Scientist: The target is a DUF86 domain-containing protein from Candidatus Woesearchaeota: MKDSLEKANDELKRVDHLIYVSLKYTRTCDIFKSILERMISSIEFMLDALLINLQEQNKIEEIPQQPIAKSNIAKEHYDDEVIREMAGLLVRLRQINRAPFERAREFRRHVTMTVKLESEIIEINIDNITEYYKKIKDYYAYVNKMFGEEE

The starting design is a 68-residue minibinder: NRERRALAREIARLQRAILALRKRLGRGDDHGLFASQAKAYNSGRVSIAYMEDYVVVLRRVVERLRAQ

In silico complex, binder last:
């Protein structure tokens, strides 16, 4: 589980660079897609850590490969609002990442990825993708603290 | 070192390709678009891993523009 948390942190460090360095110079929806992919991966690694912990406690036998199944197991066994929120965000980010989108104002400060979900339209921009990143960093800190509190 | 210089060369190549493709597509004057970024990468302040991530993105942009 410690290795999975290290992988989650590594993905978040790559998101940080994509946001604070790469976006400054290449303001495209392609960067937004890369950020989304890394954020999703980070949450999945955090879920892996949570599920490995359950396996080590003999509360589950196998860790599923499907991300949604990982989310469901974590919500069921931890009964924790932060973990529930994180699992919900994973589902939402996966929906955003898979949905059709339109590009606007690329190579400009107000670059926008307009995502067409089934029941809503979402605009992704530099400000709100940064807010998603910060929330996921908070989830990482929370999960990391759960496993490091024994000291 | 060799790896960093190769990545910087690839980044410059991809950036030039993006500028050429955008000009061919009539998408405006991008004068100076990448100038400050080249300065940052040439200074050695960016890790090799992050340069690799940026190359992946630049390749996606080039592929998309070529398809237009």
């Amino acid at each position: 589980m410690k290795d999975s948390l290290e992988k989650a942190n590594d993905e978040l460090k790559r998101v940080d660079h994509l946001i604070y360095v790469s976006l400054k110079y290449t303001r495209t929806c392609d960067i937004f897609k890369s950020i989304l992919e890394r954020m999703i991966s980070s949450i999945e690694f955090m879920l892996d850590a949570l599920l490995i912990n359950l396996q080590e406690q003999n509360k589950i036998e196998e860790i599923p490969q499907q991300p949604i199944a990982k989310s469901n197991i974590a919500k069921e066994h931890y009964d924790d609002e932060v973990i529930r929120e994180m699992a919900g965000l994973l589902v939402r980010l996966r929906q955003i990442n898979r949905a059709p989108f339109e590009r606007a104002r690329e190579f400009r400060r107000h670059v926008t990825m307009t995502v067409k979900l089934e029941s809503e339209i979402i605009e992704i921009n530099i400000d709100n993708i940064t807010e998603y990143y910060k929330k996921i960093k908070d989830y990482y800190a929370y999960v990391n603290k759960m496993f490091g509190e024994e000291e | 070192n060799r790896e960093r210089r190769a990545l910087a060369r690839e980044i410059a190549r991809l950036q030039r390709a993006i500028l050429a493709l955008r000009k061919r597509l009539g998408r405006g004057d991008d004068h100076g678009l990448f100038a400050s970024q080249a300065k940052a990468y040439n200074s050695g302040r960016v890790s090799i891993a992050y340069m690799e991530d940026y190359v992946v993105v630049l390749r996606r942009v080039v592929e998309r523009l070529r398809a237009q």

Where does it sit?

Colleague: On a helical face of the target that includes R14, H17, S22, Y25, D30, I31 and R38, along with loop residues T26, T28 and F107. The binder's third helix supplies most contacts, its second meets Y25, and its first two both touch F107. All structures and outcomes here are computed, with no affinity measured.

Scientist: What does R64S do, in the binder's third helix?

Colleague: Predicted binding is much stronger. Arginine formed salt bridges with the target's D30 and E106, but also lay against the positively charged R103. Serine hydrogen-bonds to D30, and binder Y41 gains a hydrogen bond to target S22. Relieving the repulsion may outweigh the lost salt bridges. This design becomes the baseline, the best so far, on which further mutations are made.

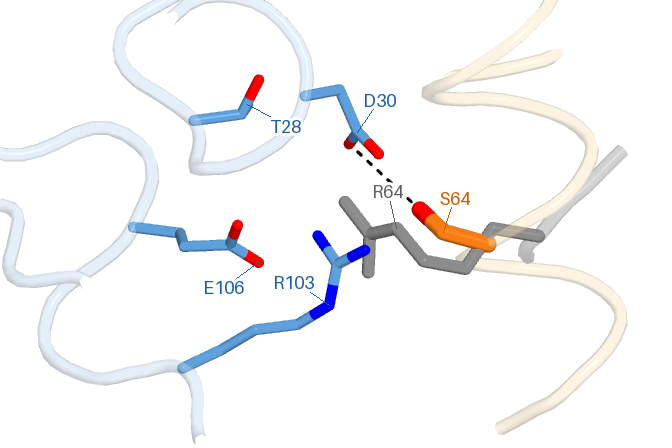
R64S near target T28, D30, R103 and E106, with the old side chain gray, the new one orange and target residues blue. In every panel, a dashed line is a polar contact in that particular model; the discussion ignores those that don't recur across predictions.

Scientist: And F34W, in the second helix?

Colleague: It is predicted to impair binding greatly. Phenylalanine only grazed the target's Y25 and T26, whereas tryptophan packs against Y25 and F107 and hydrogen-bonds to the Y25 backbone. However, binder Y41 loses target H17 and S22, and binder L33 leaves F107. The larger ring may gain its contacts at its neighbours' expense.

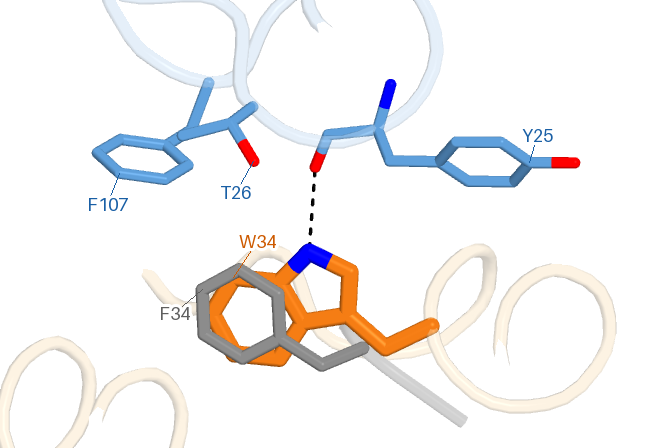
F34W with target Y25, T26 and F107.

Scientist: How does V61L fare, in the third helix?

Colleague: It is a far poorer predicted binder. Valine rested against the target's T28 and D30, and with leucine the complex cannot be placed reliably. Perhaps the spot is too tight for a longer side chain.

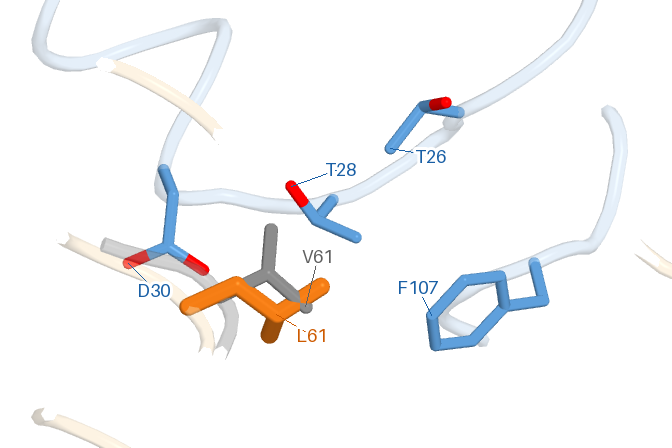
V61L with target T26, T28, D30 and F107.

Scientist: Suppose V61L comes with I18F, in the first helix.

Colleague: Again, predicted binding is much weaker. Isoleucine packed against target F107, but the pose is too uncertain to show what phenylalanine does. V61L fares badly alone, so this says little about I18F.

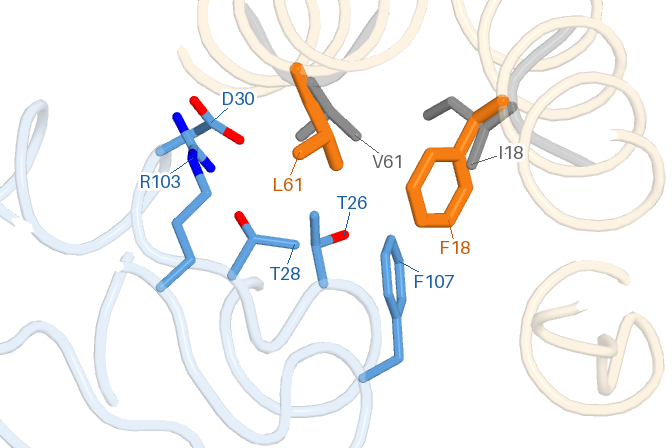
V61L and I18F laid onto the earlier design's pose, with target T26, T28, D30, R103 and F107.

Scientist: What about L33E, in the second helix?

Colleague: That is expected to hurt a great deal. Leucine made a hydrophobic contact with target F107, while glutamate lies against Y25 instead. A charged group may be a poor fit among these aromatic rings.

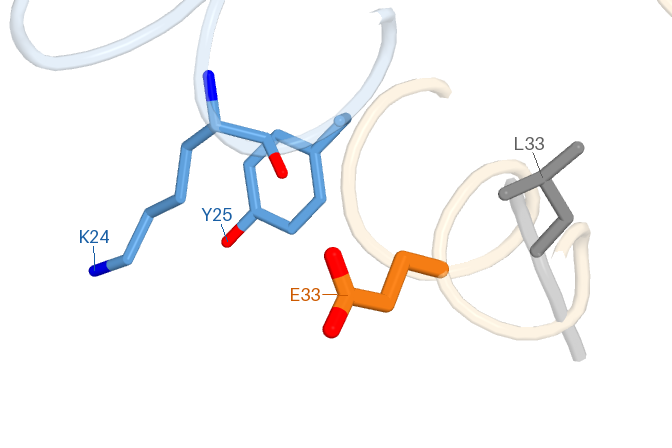
L33E near target K24 and Y25, with the old binder laid onto the new pose.

Scientist: And L33V at the same position?

Colleague: Predicted binding is sharply reduced. Valine also trades target F107 for Y25, even though the binder's F34 and its own D30 pick up F107, and that aspartate pairs with target R108. Charge therefore cannot be the whole story at 33. Valine's low helix propensity might contribute, but the contacts don't explain the drop.

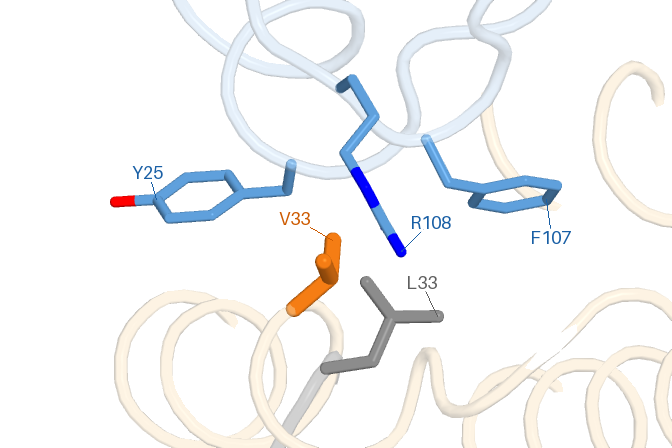
L33V with target Y25, F107 and R108.

Scientist: What happens with L33H and D53T?

Colleague: The design is a much poorer predicted binder, with no dependable pose. Besides replacing the leucine at target F107, it removes the third-helix aspartate that bridged target R14 and R38. Neutral threonine cannot make those salt bridges, though either mutation could be responsible.

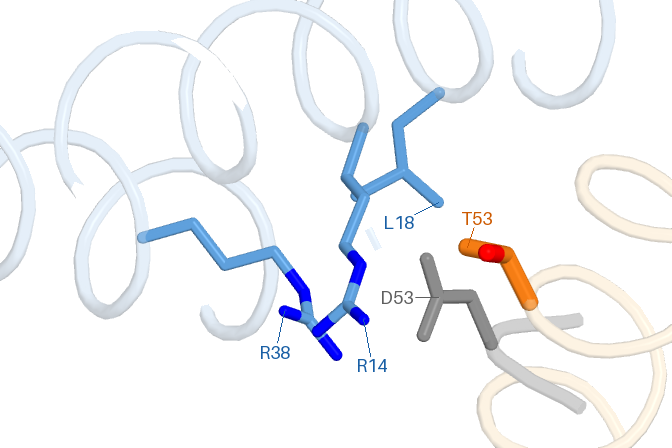
D53T with target R14, L18 and R38.

Scientist: How about Y41P, in the second helix?

Colleague: Predicted binding is far weaker. Tyrosine packed against target H17 and hydrogen-bonded to S22, while proline contacts Y25 instead. It has neither the reach nor the hydroxyl, and it may also distort the helix.

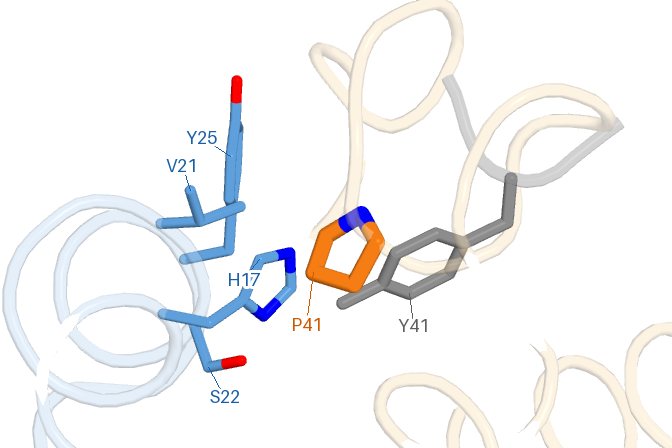
Y41P near target H17, V21, S22 and Y25, with the old binder laid onto the new pose.

Scientist: What comes of L19I with S36A?

Colleague: Predicted binding is essentially unchanged. Position 19, in the first helix, has no consistent target contact either way. At 36, in the second, a hydrogen bond to target Y25 gives way to packing. Binder Y54 gains Y25 but loses S22, and binder Y41 loses H17 and S22, so the changes may offset each other. The baseline still carries only R64S.

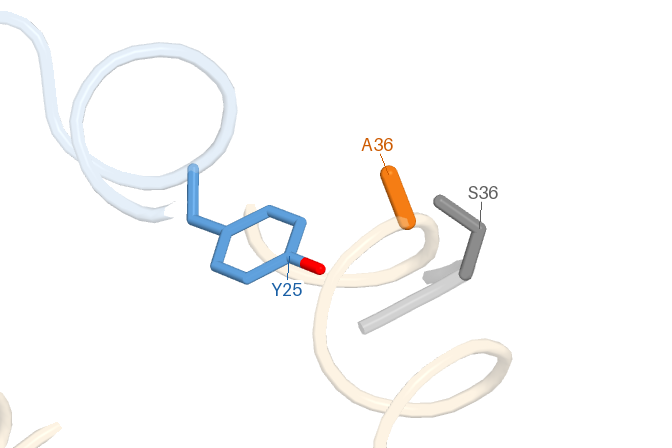
S36A with target Y25.

Scientist: And L33F, Y54G and S64F together?

Colleague: They are predicted to impair binding severely, and the pose is unresolved. Glycine removes the tyrosine that packed against target S22 and hydrogen-bonded to T26. Phenylalanine at 64 cannot hydrogen-bond to target D30, and another replaces the leucine beside F107. No single mutation can be blamed.

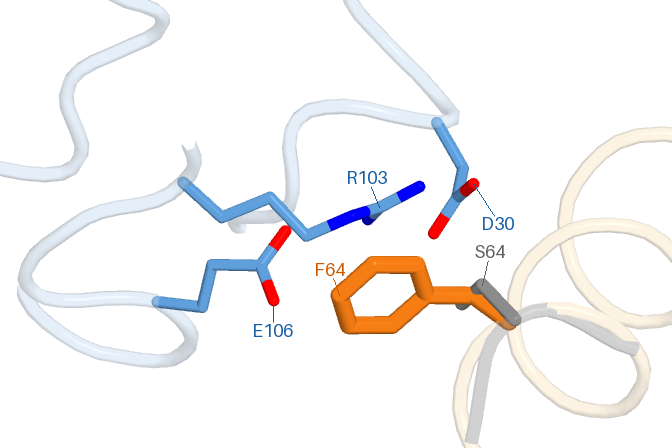
S64F laid onto the earlier design's pose, with target D30, R103 and E106.

Scientist: What of F34Y with V57M?

Colleague: Predicted binding is greatly reduced, with no trustworthy placement. Binder F34 just brushed target Y25 and T26, and V57, in the third helix, sat against target I31. Both replacements are larger, so crowding is possible, but their effects cannot be separated.

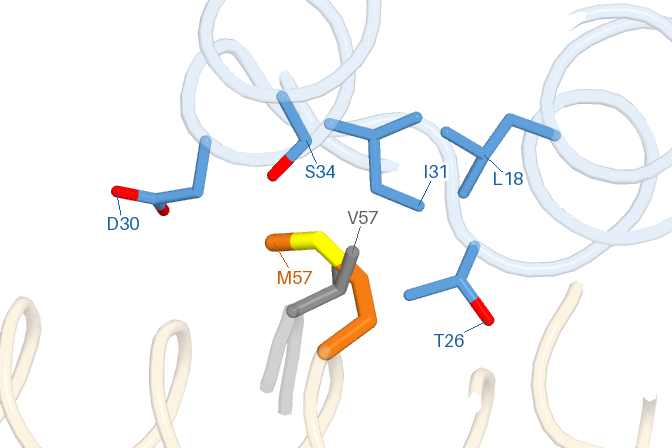
V57M with target L18, T26, D30, I31 and S34.

Scientist: Take R22Y, S36T and A49V.

Colleague: That combination is expected to hurt considerably. Tyrosine keeps the first helix's contact with target F107, and valine, in the third helix, packs against R14, which alanine scarcely reached. Threonine loses serine's hydrogen bond to target Y25, but so did S36A in a design with no net predicted cost. The contacts leave this result unexplained.

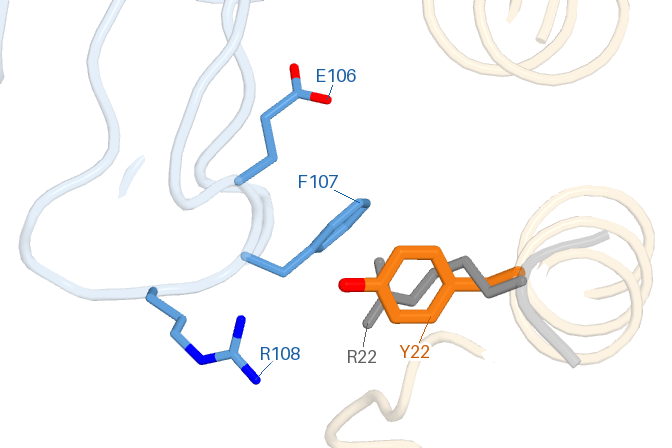
R22Y with target E106, F107 and R108.

Scientist: How does V57L do by itself?

Colleague: Predicted binding is weaker. Leucine keeps valine's contact with target I31 and adds T26 and D30, but binder Y41 loses H17 and binder R60 stops packing against target D30. The extra bulk may nudge the helices out of place.

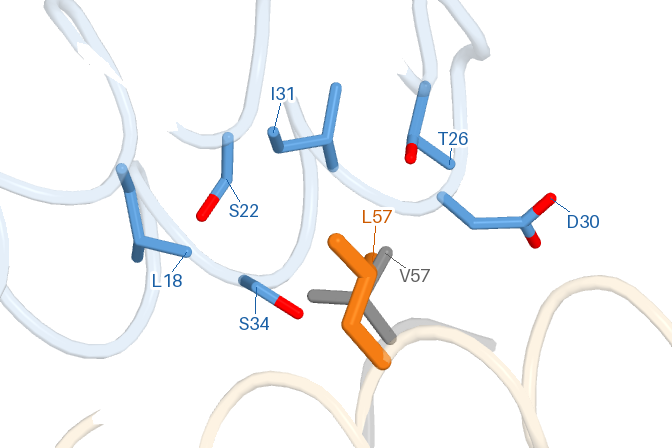
V57L with target L18, S22, T26, D30, I31 and S34.

Scientist: What about Q37A, Y50H and V61T?

Colleague: Predicted binding is improved, and all three enter the baseline. Alanine still packs against target Y25, and histidine against R14 and H17. Threonine is about valine's size, but hydrogen-bonds to target T28 and D30 where valine only packed. That is an appealing explanation, although no design isolates it. Binder Y41 also shifts its packing from H17 to Y25.

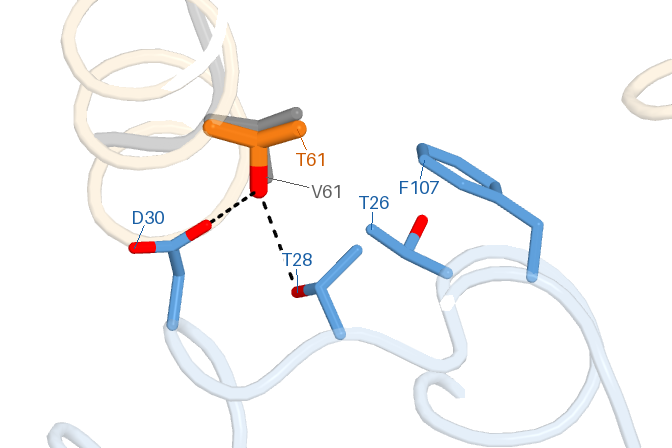
V61T with target T26, T28, D30 and F107.

Scientist: On that baseline, what does Y54H do?

Colleague: It makes a much poorer predicted binder. Histidine still packs against target S22 and even hydrogen-bonds to it, but tyrosine's hydrogen bond to T26 is gone, as is binder Y41's packing against Y25. The longer reach of tyrosine seems to matter.

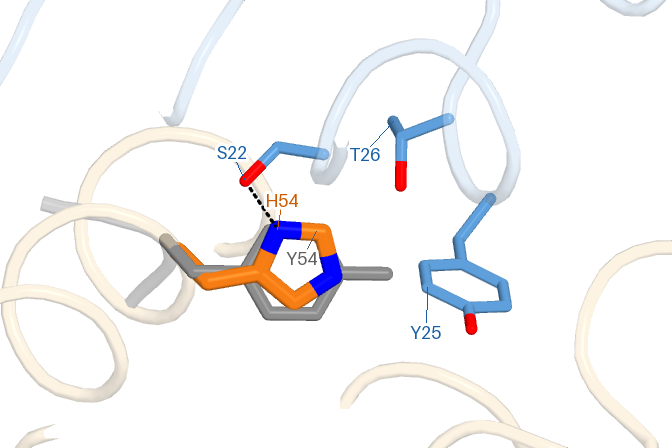
Y54H with target S22, Y25 and T26.

Scientist: And R22H with Y54V?

Colleague: Predicted binding is much weaker, and the pose is uncertain. Binder R22 lay against target F107, close to the like charge of R108. Histidine could ease that repulsion, but valine cannot supply tyrosine's hydrogen bond to target T26. That loss fits the Y54H result, though R22H may contribute.

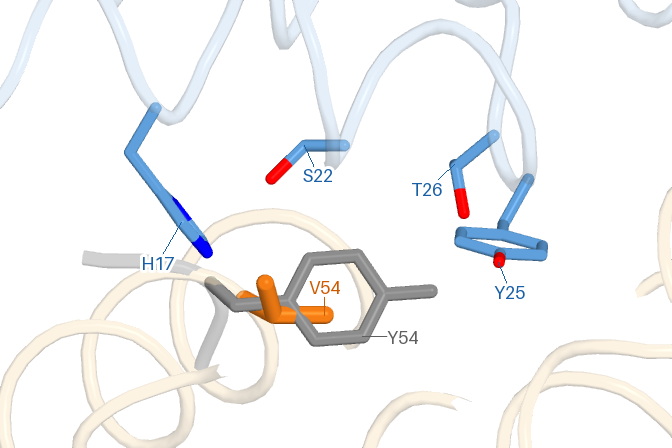
Y54V with target H17, S22, Y25 and T26.

Scientist: How do A37R and Y54L fare?

Colleague: They are predicted to impair binding. Arginine packs against target Y25 as alanine did, while leucine hardly reaches T26 and gives up S22. Binder Y41 loses S22 and Y25 too. Once more, the missing tyrosine is a plausible cause, though the mutations come as a pair.

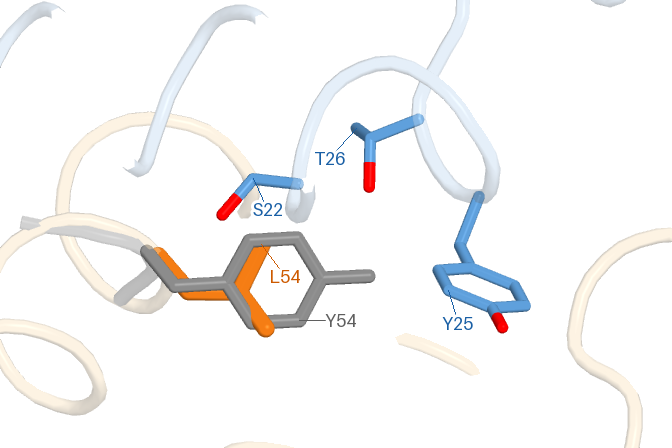
Y54L with target S22, Y25 and T26.

Scientist: What happens with L33P and A49I?

Colleague: Predicted binding is stronger, and both are kept. Proline leaves target F107 for Y25 and R27, while binder F34 now packs against F107 and T26. Isoleucine rests against target R14, which alanine only skimmed. Proline is often tolerated near the start of a helix and may help seat F34. Yet L33V also brought F34 to F107, and A49V also reached R14, both in poorer predicted binders on an earlier baseline. Neither contact guarantees a gain, and the credit stays with the pair.

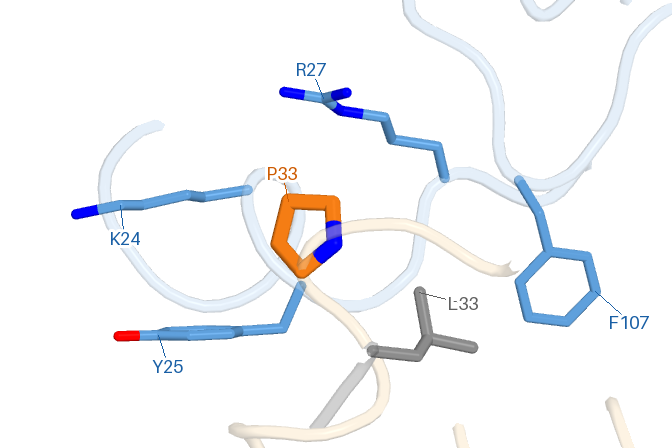
L33P with target K24, Y25, R27 and F107.

Scientist: Which design is best overall?

Colleague: That one, carrying L33P, Q37A, A49I, Y50H, V61T and R64S. Its predicted binding is far stronger than the starting design's, and its interface is modelled with confidence.

Its sequence is: NRERRALAREIARLQRAILALRKRLGRGDDHGPFASAAKAYNSGRVSIIHMEDYVVVLRRTVESLRAQ

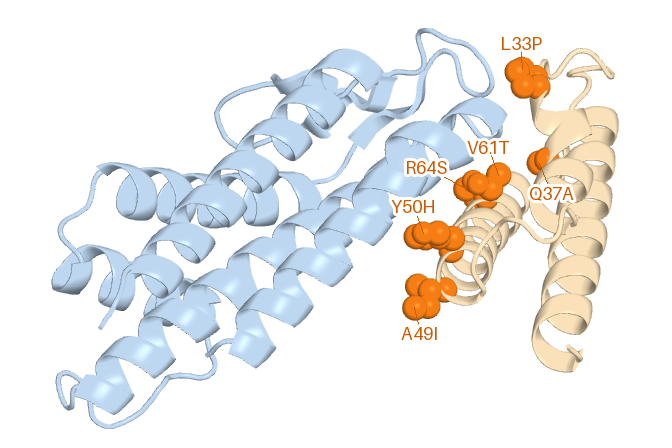
The whole final complex, with the target pale blue, the binder pale orange and side chains that differ from the start as orange spheres.

Scientist: So what does this target want from a binder?

Colleague: The predictions favor tyrosines at binder positions 41 and 54, the first hydrogen-bonding to target H17 and S22, the second to T26. Around target D30 they favor small hydroxyl side chains, serine at 64 and, with less direct evidence, threonine at 61. Compact valine at 57 suits target I31.

The best design also answers the target's charges, with binder D53 bridging R14 and R38 and binder R60 pairing with E37. Its I49 packs against target R14, and its H50 against H17. Binder P33, F34, A37 and A40 surround target Y25, while I18, R22 and F34 cover F107.

The predictions argue against arginine at 64 beside target R103, extra bulk at 34, 57 or 61, replacing Y41 or Y54, and glutamate or valine at 33. Added contacts can accompany weaker predicted binding, so check what a mutation's neighbours lose as well as what it gains.